# Side-chain recognition of a Tox-MPTase4 domain by a nanobody

The site examined on this Tox-MPTase4 domain-containing protein from Actinomycetes posed a mixed chemical problem. Aromatic rings lay among acidic side chains and glycine-containing loops, so a binder had to cover nonpolar surface while satisfying nearby polar groups. All structures and outcomes were computational predictions, untested in the laboratory.

Target sequence: MDAAGYFHAWHANAARRGVAPDVVAEIVRRHAVTPASFQVLGRMAEIRDPDGKSFFLLPRGTSGGDARAAALCTYILNAGTGYGTKRVWRTDFPPTPYCAAEVTRIMRRQTANRWSYRRDVRFVDRNGGRLVATPNGILMGLGGNWIQRQFCRRAGTTWGDIFMVNMGTVADPAERLRRIVESGHAWYVDAAGRAVESGLDLDRVLHHEERHCRQWAARGYAGMLADYGRELVREYAFGAINRLEEDAGLADGGYKASIPW

Starting nanobody: QVQLQESGGGLVQAGGSLRLSCAASGTIRRIYIMGWYRQAPGKEREFVAAIELNGYTNYADSVKGRFTISRDNAKNTVYLQMNSLKPEDTAVYYCAVSTYYSSMFFSFAYWGQGTQVTVSS

Backbone model:
Amino acid sequence: MDAAGYFHAWHANAARRGVAPDVVAEIVRRHAVTPASFQVLGRMAEIRDPDGKSFFLLPRGTSGGDARAAALCTYILNAGTGYGTKRVWRTDFPPTPYCAAEVTRIMRRQTANRWSYRRDVRFVDRNGGRLVATPNGILMGLGGNWIQRQFCRRAGTTWGDIFMVNMGTVADPAERLRRIVESGHAWYVDAAGRAVESGLDLDRVLHHEERHCRQWAARGYAGMLADYGRELVREYAFGAINRLEEDAGLADGGYKASIPW
Amino acid sequence: QVQLQESGGGLVQAGGSLRLSCAASGTIRRIYIMGWYRQAPGKEREFVAAIELNGYTNYADSVKGRFTISRDNAKNTVYLQMNSLKPEDTAVYYCAVSTYYSSMFFSFAYWGQGTQVTVSS
């Protein structure tokens, strides 16, 4: 689909999701969104989740600047993240409104986390990993060398604006990312090293990980490492609740049992 | 520093039932995933069932409808109710759990020593 096609799909998505036309008009006016704004997506493979939301697989060699643009455009295009819309399980937070102010917040977060786009997009690509742009305006990645995998855990780890999923050794990270998106669920690696589909809603996980992206933006790289290190000591040595995980949503992140709606 | 103790294995006639238990002890705060695996003589270890902290379950196709996994989070114990047992279910059954330290650091997997289940024809 070309840039004009995605611009029209955006309006269709907004109508389908009940976004008022004046909200869309305000995004156009405030952020200068035109058909050309979606050009970066025309070079990417679109992957649909079970709700019909669009994720975009970044081609090998995609620049940090194009990755940043794709993440923002994917948020705009979808007219909603899906968080809190299914009403099966309680979410940790109310849904964030889709609006021009939220686009501004995402752009500011991207600026504060620009190191993630300048270095880590290239790092993931050069180490054999792959990335998708998500409806939350963040990147989700998979694969890479053993060093990167050592920093991933159970479901994954967020670095700046990039959520890296931990799936162990994967021959085809792009295909695995496609399966994750199409499942609409988080995945984990079991005790035997097998990839297993979790019952945890991917929309909830992505909301949780976007809140970690906000924590990185607010604290900076070194500040986030220091604060998270302190919370690890509190959690491991003293049994305290990790306050950064709590702020991101314990149930949404799978740290706590989900409660039915 | 998590220790796993399986129990409930034994000999049973085809069509019979057994209930396996696995209690986790030691210095643990949160067990995220608890599961059962099995290994028959001359075969590779295979997945049987797993249960997440939030109650979601996964089963191998060969046991769906016959086996039920459950957990008691207060006791850090996982159970496997095995009904309609077949001779091909004969194996050593292993409990495994996954804990994690944080979202930014490594999680840890721990294994039990196994309990023998033998299903006679």

Numbering was sequential along each chain, without an antibody scheme. Every mutation was in the binder, and each mutant was compared with the best design so far, termed the template.

## Y101R/M104F

In CDR3, Tyr101 lay against target Tyr236, and Met104 against target Thr157 and Tyr228. The predictions indicated that Y101R/M104F may render the binder far less potent, and it was discarded. No reliable pose emerged, so the added charge and the rigid ring could not be assessed.

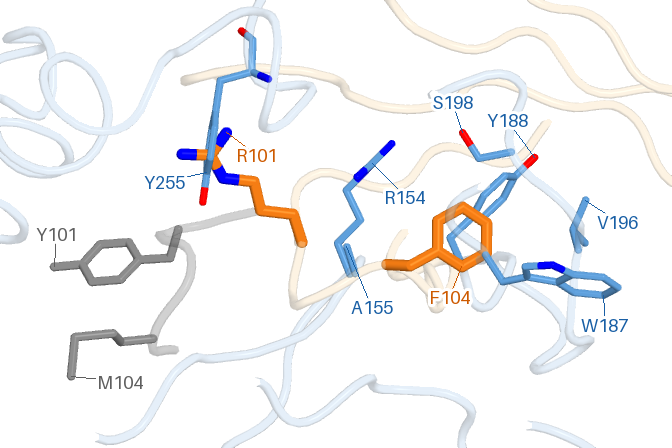
Y101R/M104F overlaid on the earlier pose near target Arg154, Tyr188 and Tyr255, with old side chains gray, new ones orange and target residues blue. Throughout, dashed lines are the polar contacts of just the one model drawn; some don't hold up in repeat predictions, and the text doesn't count them.

## Y32F/S107M

Tyr32 in CDR1 rested on target Gly254 and Tyr255, while Ser107 in CDR3 grazed target Arg153 and Arg154. The model suggested that Y32F/S107M enhanced recognition, and it became the template. Phe32 met target Tyr188 and Gly254, whereas Met107 only brushed Tyr188 and Val189. Losing the hydroxyl may have favored ring packing, although this mutant did not separate the mutations.

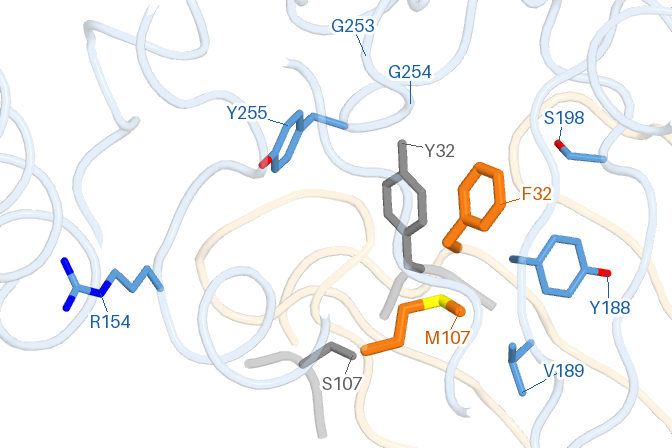
Y32F/S107M with target Tyr188, Val189, Gly254 and Tyr255.

## Y100P

In this template, Tyr100 of CDR3 scarcely reached target Gly254. With Y100P, the binder was predicted to bind about equally well, and the template stood. Proline settled against target Tyr255, suggesting that a compact nonpolar ring sufficed.

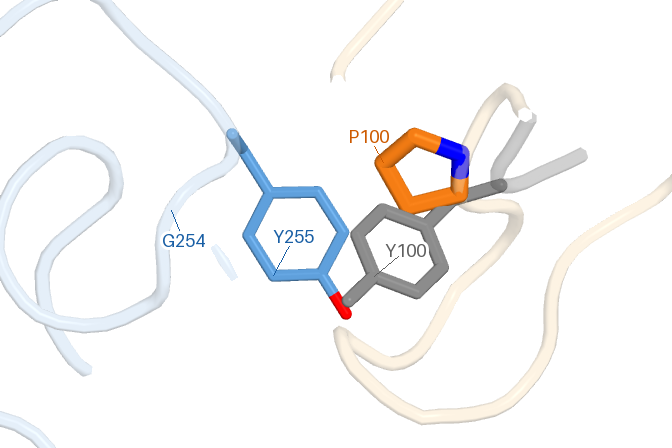
Y100P with target Gly254 and Tyr255.

## Y101G/S102G

Tyr101 contacted target Tyr236, while its neighbor Ser102 skimmed a patch including target Glu235 and Tyr255. The Y101G/S102G mutant bound about as tightly as the template in the model and was not retained. Both glycines made only glancing contacts, so the side chains were apparently dispensable, or flexibility offset their loss.

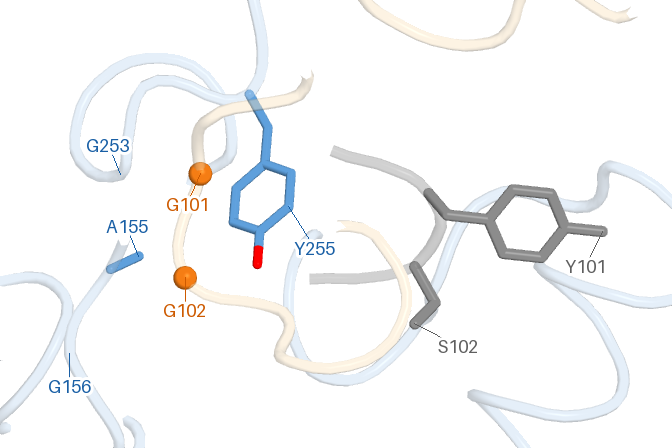
Y101G/S102G near target Ala155, Gly156 and Tyr255, with the old binder overlaid on the new pose.

## F32L/Y101H

Phe32 lay against target Tyr188 and Gly254, and Tyr101 against target Tyr236. Modelling indicated that F32L/Y101H may make the binder less potent, and it was set aside. His101 preserved the Tyr236 contact, but Leu32 left Tyr188, and binder Asn54 lost its hydrogen bonds to target Ser258. Since position 101 had tolerated glycine, the missing ring at 32 was the likelier cause.

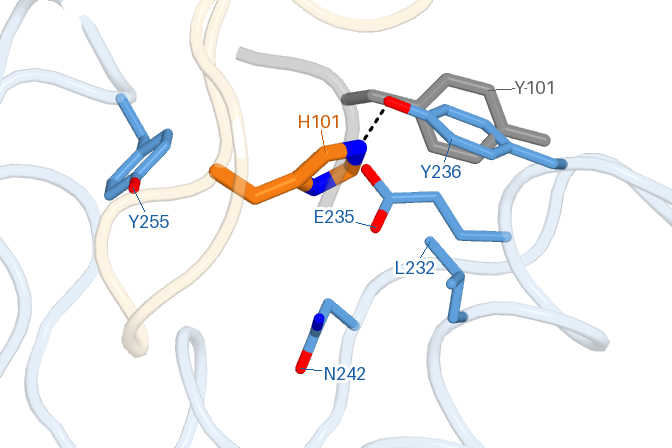
Y101H near target Glu235 and Tyr236, with the old binder overlaid on the new pose.

## A109Y

Ala109 in CDR3 touched target Ala191. The model suggested that A109Y improved recognition, and it became the template. Tyrosine covered target Asp190 and Ala191 and hydrogen-bonded to the Val189 backbone, while binder Tyr37 gained a bond to the Ala191 backbone. A larger side chain with a polar tip probably exploited surface beyond alanine's reach.

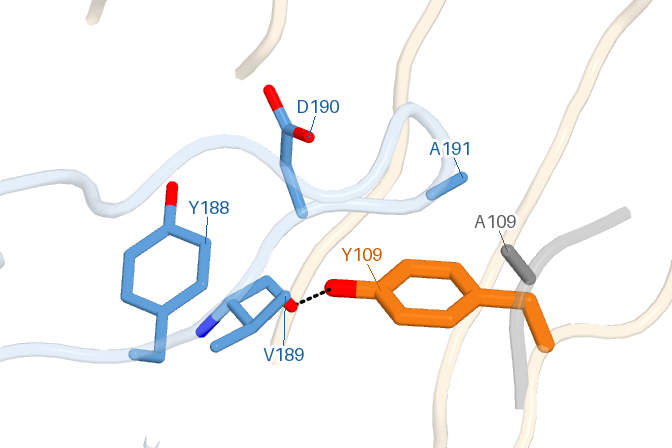
A109Y with target Val189, Asp190 and Ala191.

## S103F

Ser103 in CDR3 sat loosely near target Tyr228, Glu245 and Tyr255. With S103F, binding was expected to be about the same, and the serine was kept. The ring nestled against target Tyr228 and Leu232, but binder Tyr37 lost its bond to Ala191, perhaps cancelling the gain.

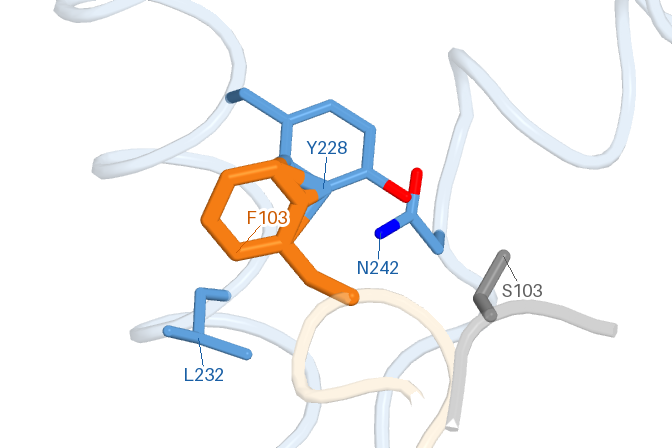
S103F near target Tyr228 and Leu232, with the old binder overlaid on the new pose.

## I33V/S102G

Ile33 in CDR1 contacted target Tyr188, and Ser102 now hydrogen-bonded to the backbone of target Gly253. The I33V/S102G mutant was predicted to bind more tightly and became the template. Val33 stayed on Tyr188, while the Gly102 backbone bonded to target Glu235 and Tyr255. Binder Arg30 gained a salt bridge with Glu235, and Tyr100 bonded to the target's Gly254 and Tyr255 backbone. Glycine may have let the loop reseat, but it had brought no gain alongside Y101G, and neither mutation was tested alone.

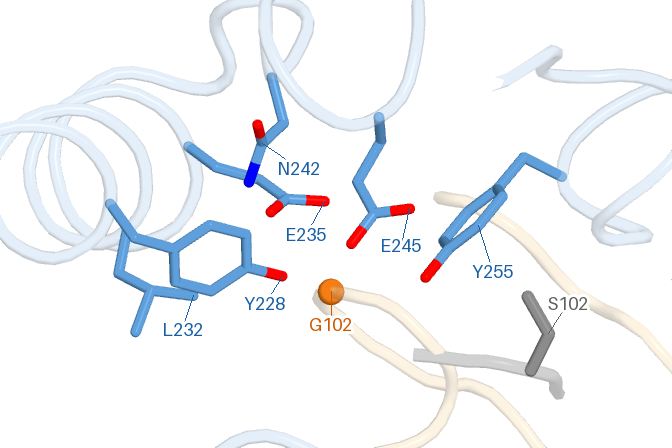
S102G near target Glu235, Glu245 and Tyr255, with the old binder overlaid on the new pose.

## Y56N/Y109I

Tyr56 in CDR2 covered target Ser198 and Gly199, while Tyr109 spanned target Val189 to Ala191. By prediction, Y56N/Y109I may leave the binder far less potent, and it was dropped. The complex could not be modelled with confidence. Removing both rings plausibly cost packing surface, and isoleucine lacked the hydrogen-bonding hydroxyl, but their separate effects remained unknown.

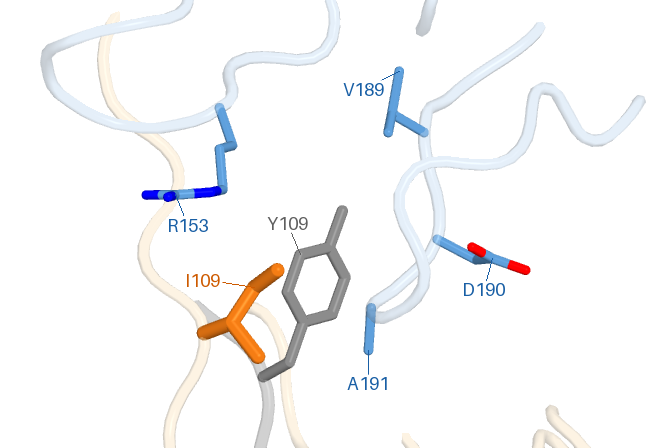
Y109I with target Val189, Asp190 and Ala191.

## F32Y

Phe32 rested on target Tyr188. The model suggested that the reversion F32Y hindered recognition, so phenylalanine stayed. Tyrosine kept that contact and added a hydrogen bond to target Ser198, yet binder Tyr101, Ser103 and Tyr109 lost interactions with target Glu235, Glu245 and Val189, respectively. Accommodating the hydroxyl may have shifted the binder at CDR3's expense.

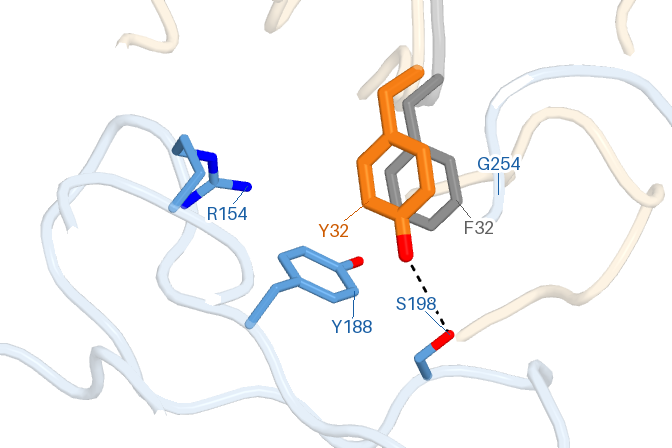
F32Y with target Tyr188, Ser198 and Gly254.

## Y100L

Tyr100 lay against target Tyr255 and hydrogen-bonded to the backbone of Gly254 and Tyr255. With Y100L, the binder was predicted to bind about as well, and the template was unchanged. Leucine lost the bonds but kept the packing. As with proline, nonpolar contact seemed sufficient.

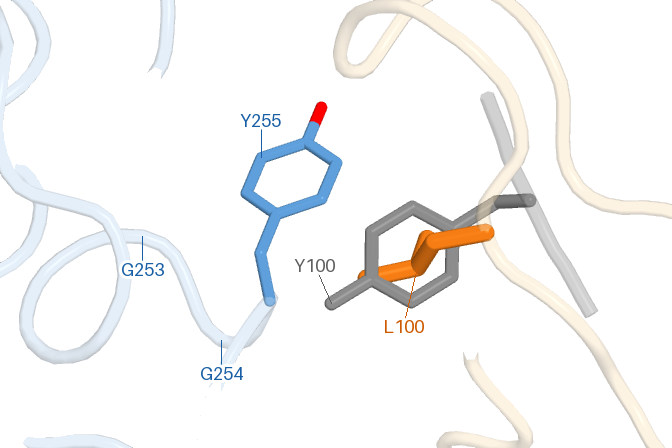
Y100L with target Gly253, Gly254 and Tyr255.

## N54H/S98V

Asn54 in CDR2 touched target Trp89 and hydrogen-bonded to the side chain and backbone of Ser258, while Ser98 in CDR3 grazed target Ala191. The N54H/S98V mutant bound less tightly in the model and was rejected. Val98 remained peripheral, whereas His54 gave up Trp89 and Ser258 for target Leu200. The bulkier imidazole probably could not reproduce asparagine's bonding geometry, although an effect of valine was not excluded.

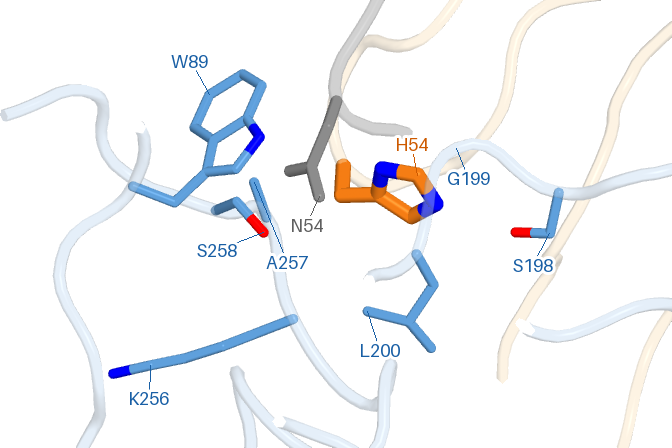
N54H with target Trp89, Leu200 and Ser258.

## N54D/Y101W

Asn54 engaged target Trp89 and Ser258, and Tyr101 now leaned on target Glu235. Modelling indicated that N54D/Y101W may leave the binder about equally potent, and it was not adopted. Aspartate, similar in shape to asparagine, preserved those interactions, while Trp101 met target Tyr236. Size and hydrogen bonding thus appeared more important than charge at position 54.

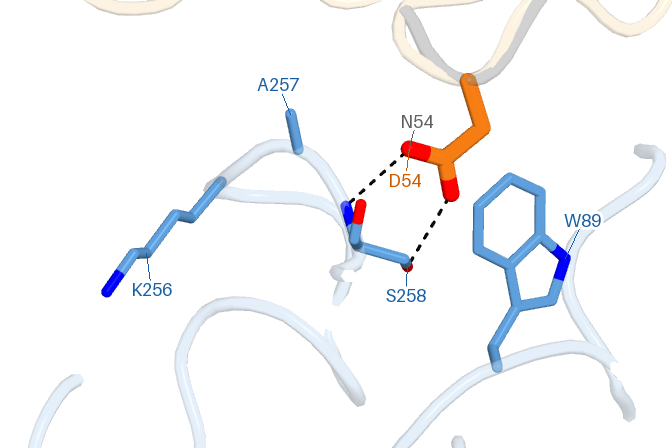
N54D with target Trp89 and Ser258.

## S103N

Ser103 hydrogen-bonded to target Glu245 through its hydroxyl, and to Glu245 and Tyr255 through its backbone. The model suggested that S103N had little effect on recognition, and the template was retained. Asparagine lost the side-chain bond, but kept the backbone bonds and added contacts with target Thr157 and Tyr228. With phenylalanine also tolerated, side-chain identity seemed secondary here.

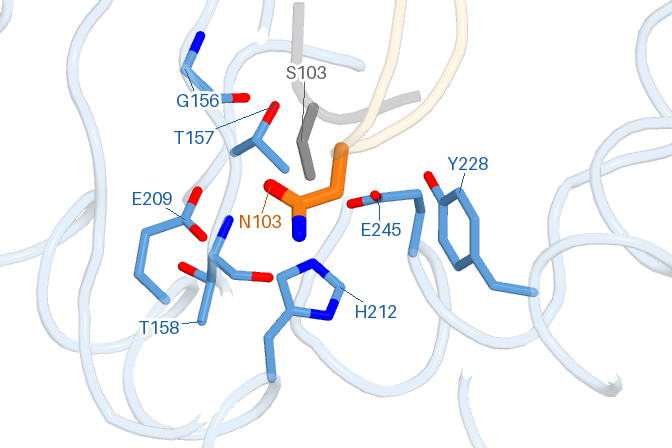
S103N with target Thr157, Tyr228 and Glu245.

## The design carrying Y32F/I33V/S102G/S107M/A109Y

This combination was the best overall and was predicted to bind far better than the starting nanobody.

Final sequence: QVQLQESGGGLVQAGGSLRLSCAASGTIRRIFVMGWYRQAPGKEREFVAAIELNGYTNYADSVKGRFTISRDNAKNTVYLQMNSLKPEDTAVYYCAVSTYYGSMFFMFYYWGQGTQVTVSS

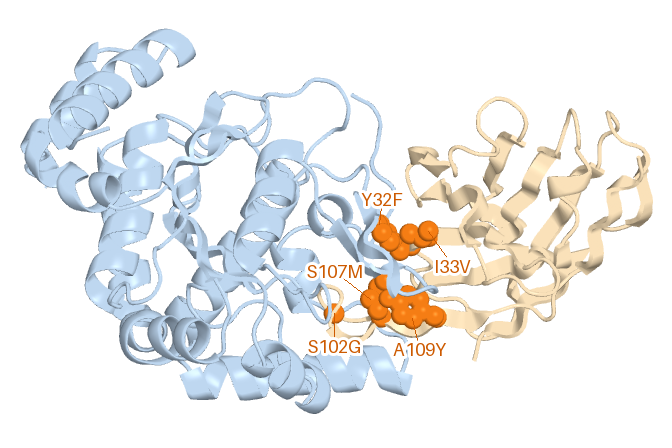
The final complex, with the target pale blue, the binder pale orange and the mutated side chains as orange spheres.

The predictions favored phenylalanine at binder position 32 against target Tyr188, and tyrosine at 109 along target Val189 to Ala191, the preferences best supported by single mutations. They also favored a compact hydrogen-bonding residue at 54, facing target Ser258, and glycine at 102 together with valine at 33. In the modelled interface, binder Arg30 paired with target Glu235, and the CDR3 backbone engaged Glu235, Glu245 and Tyr255. Positions 100 and 103 accepted varied side chains, and 101 accepted glycine or tryptophan in double mutants. The predictions argued against tyrosine at 32 and against the pairs F32L/Y101H and N54H/S98V, and most strongly against Y101R/M104F and Y56N/Y109I.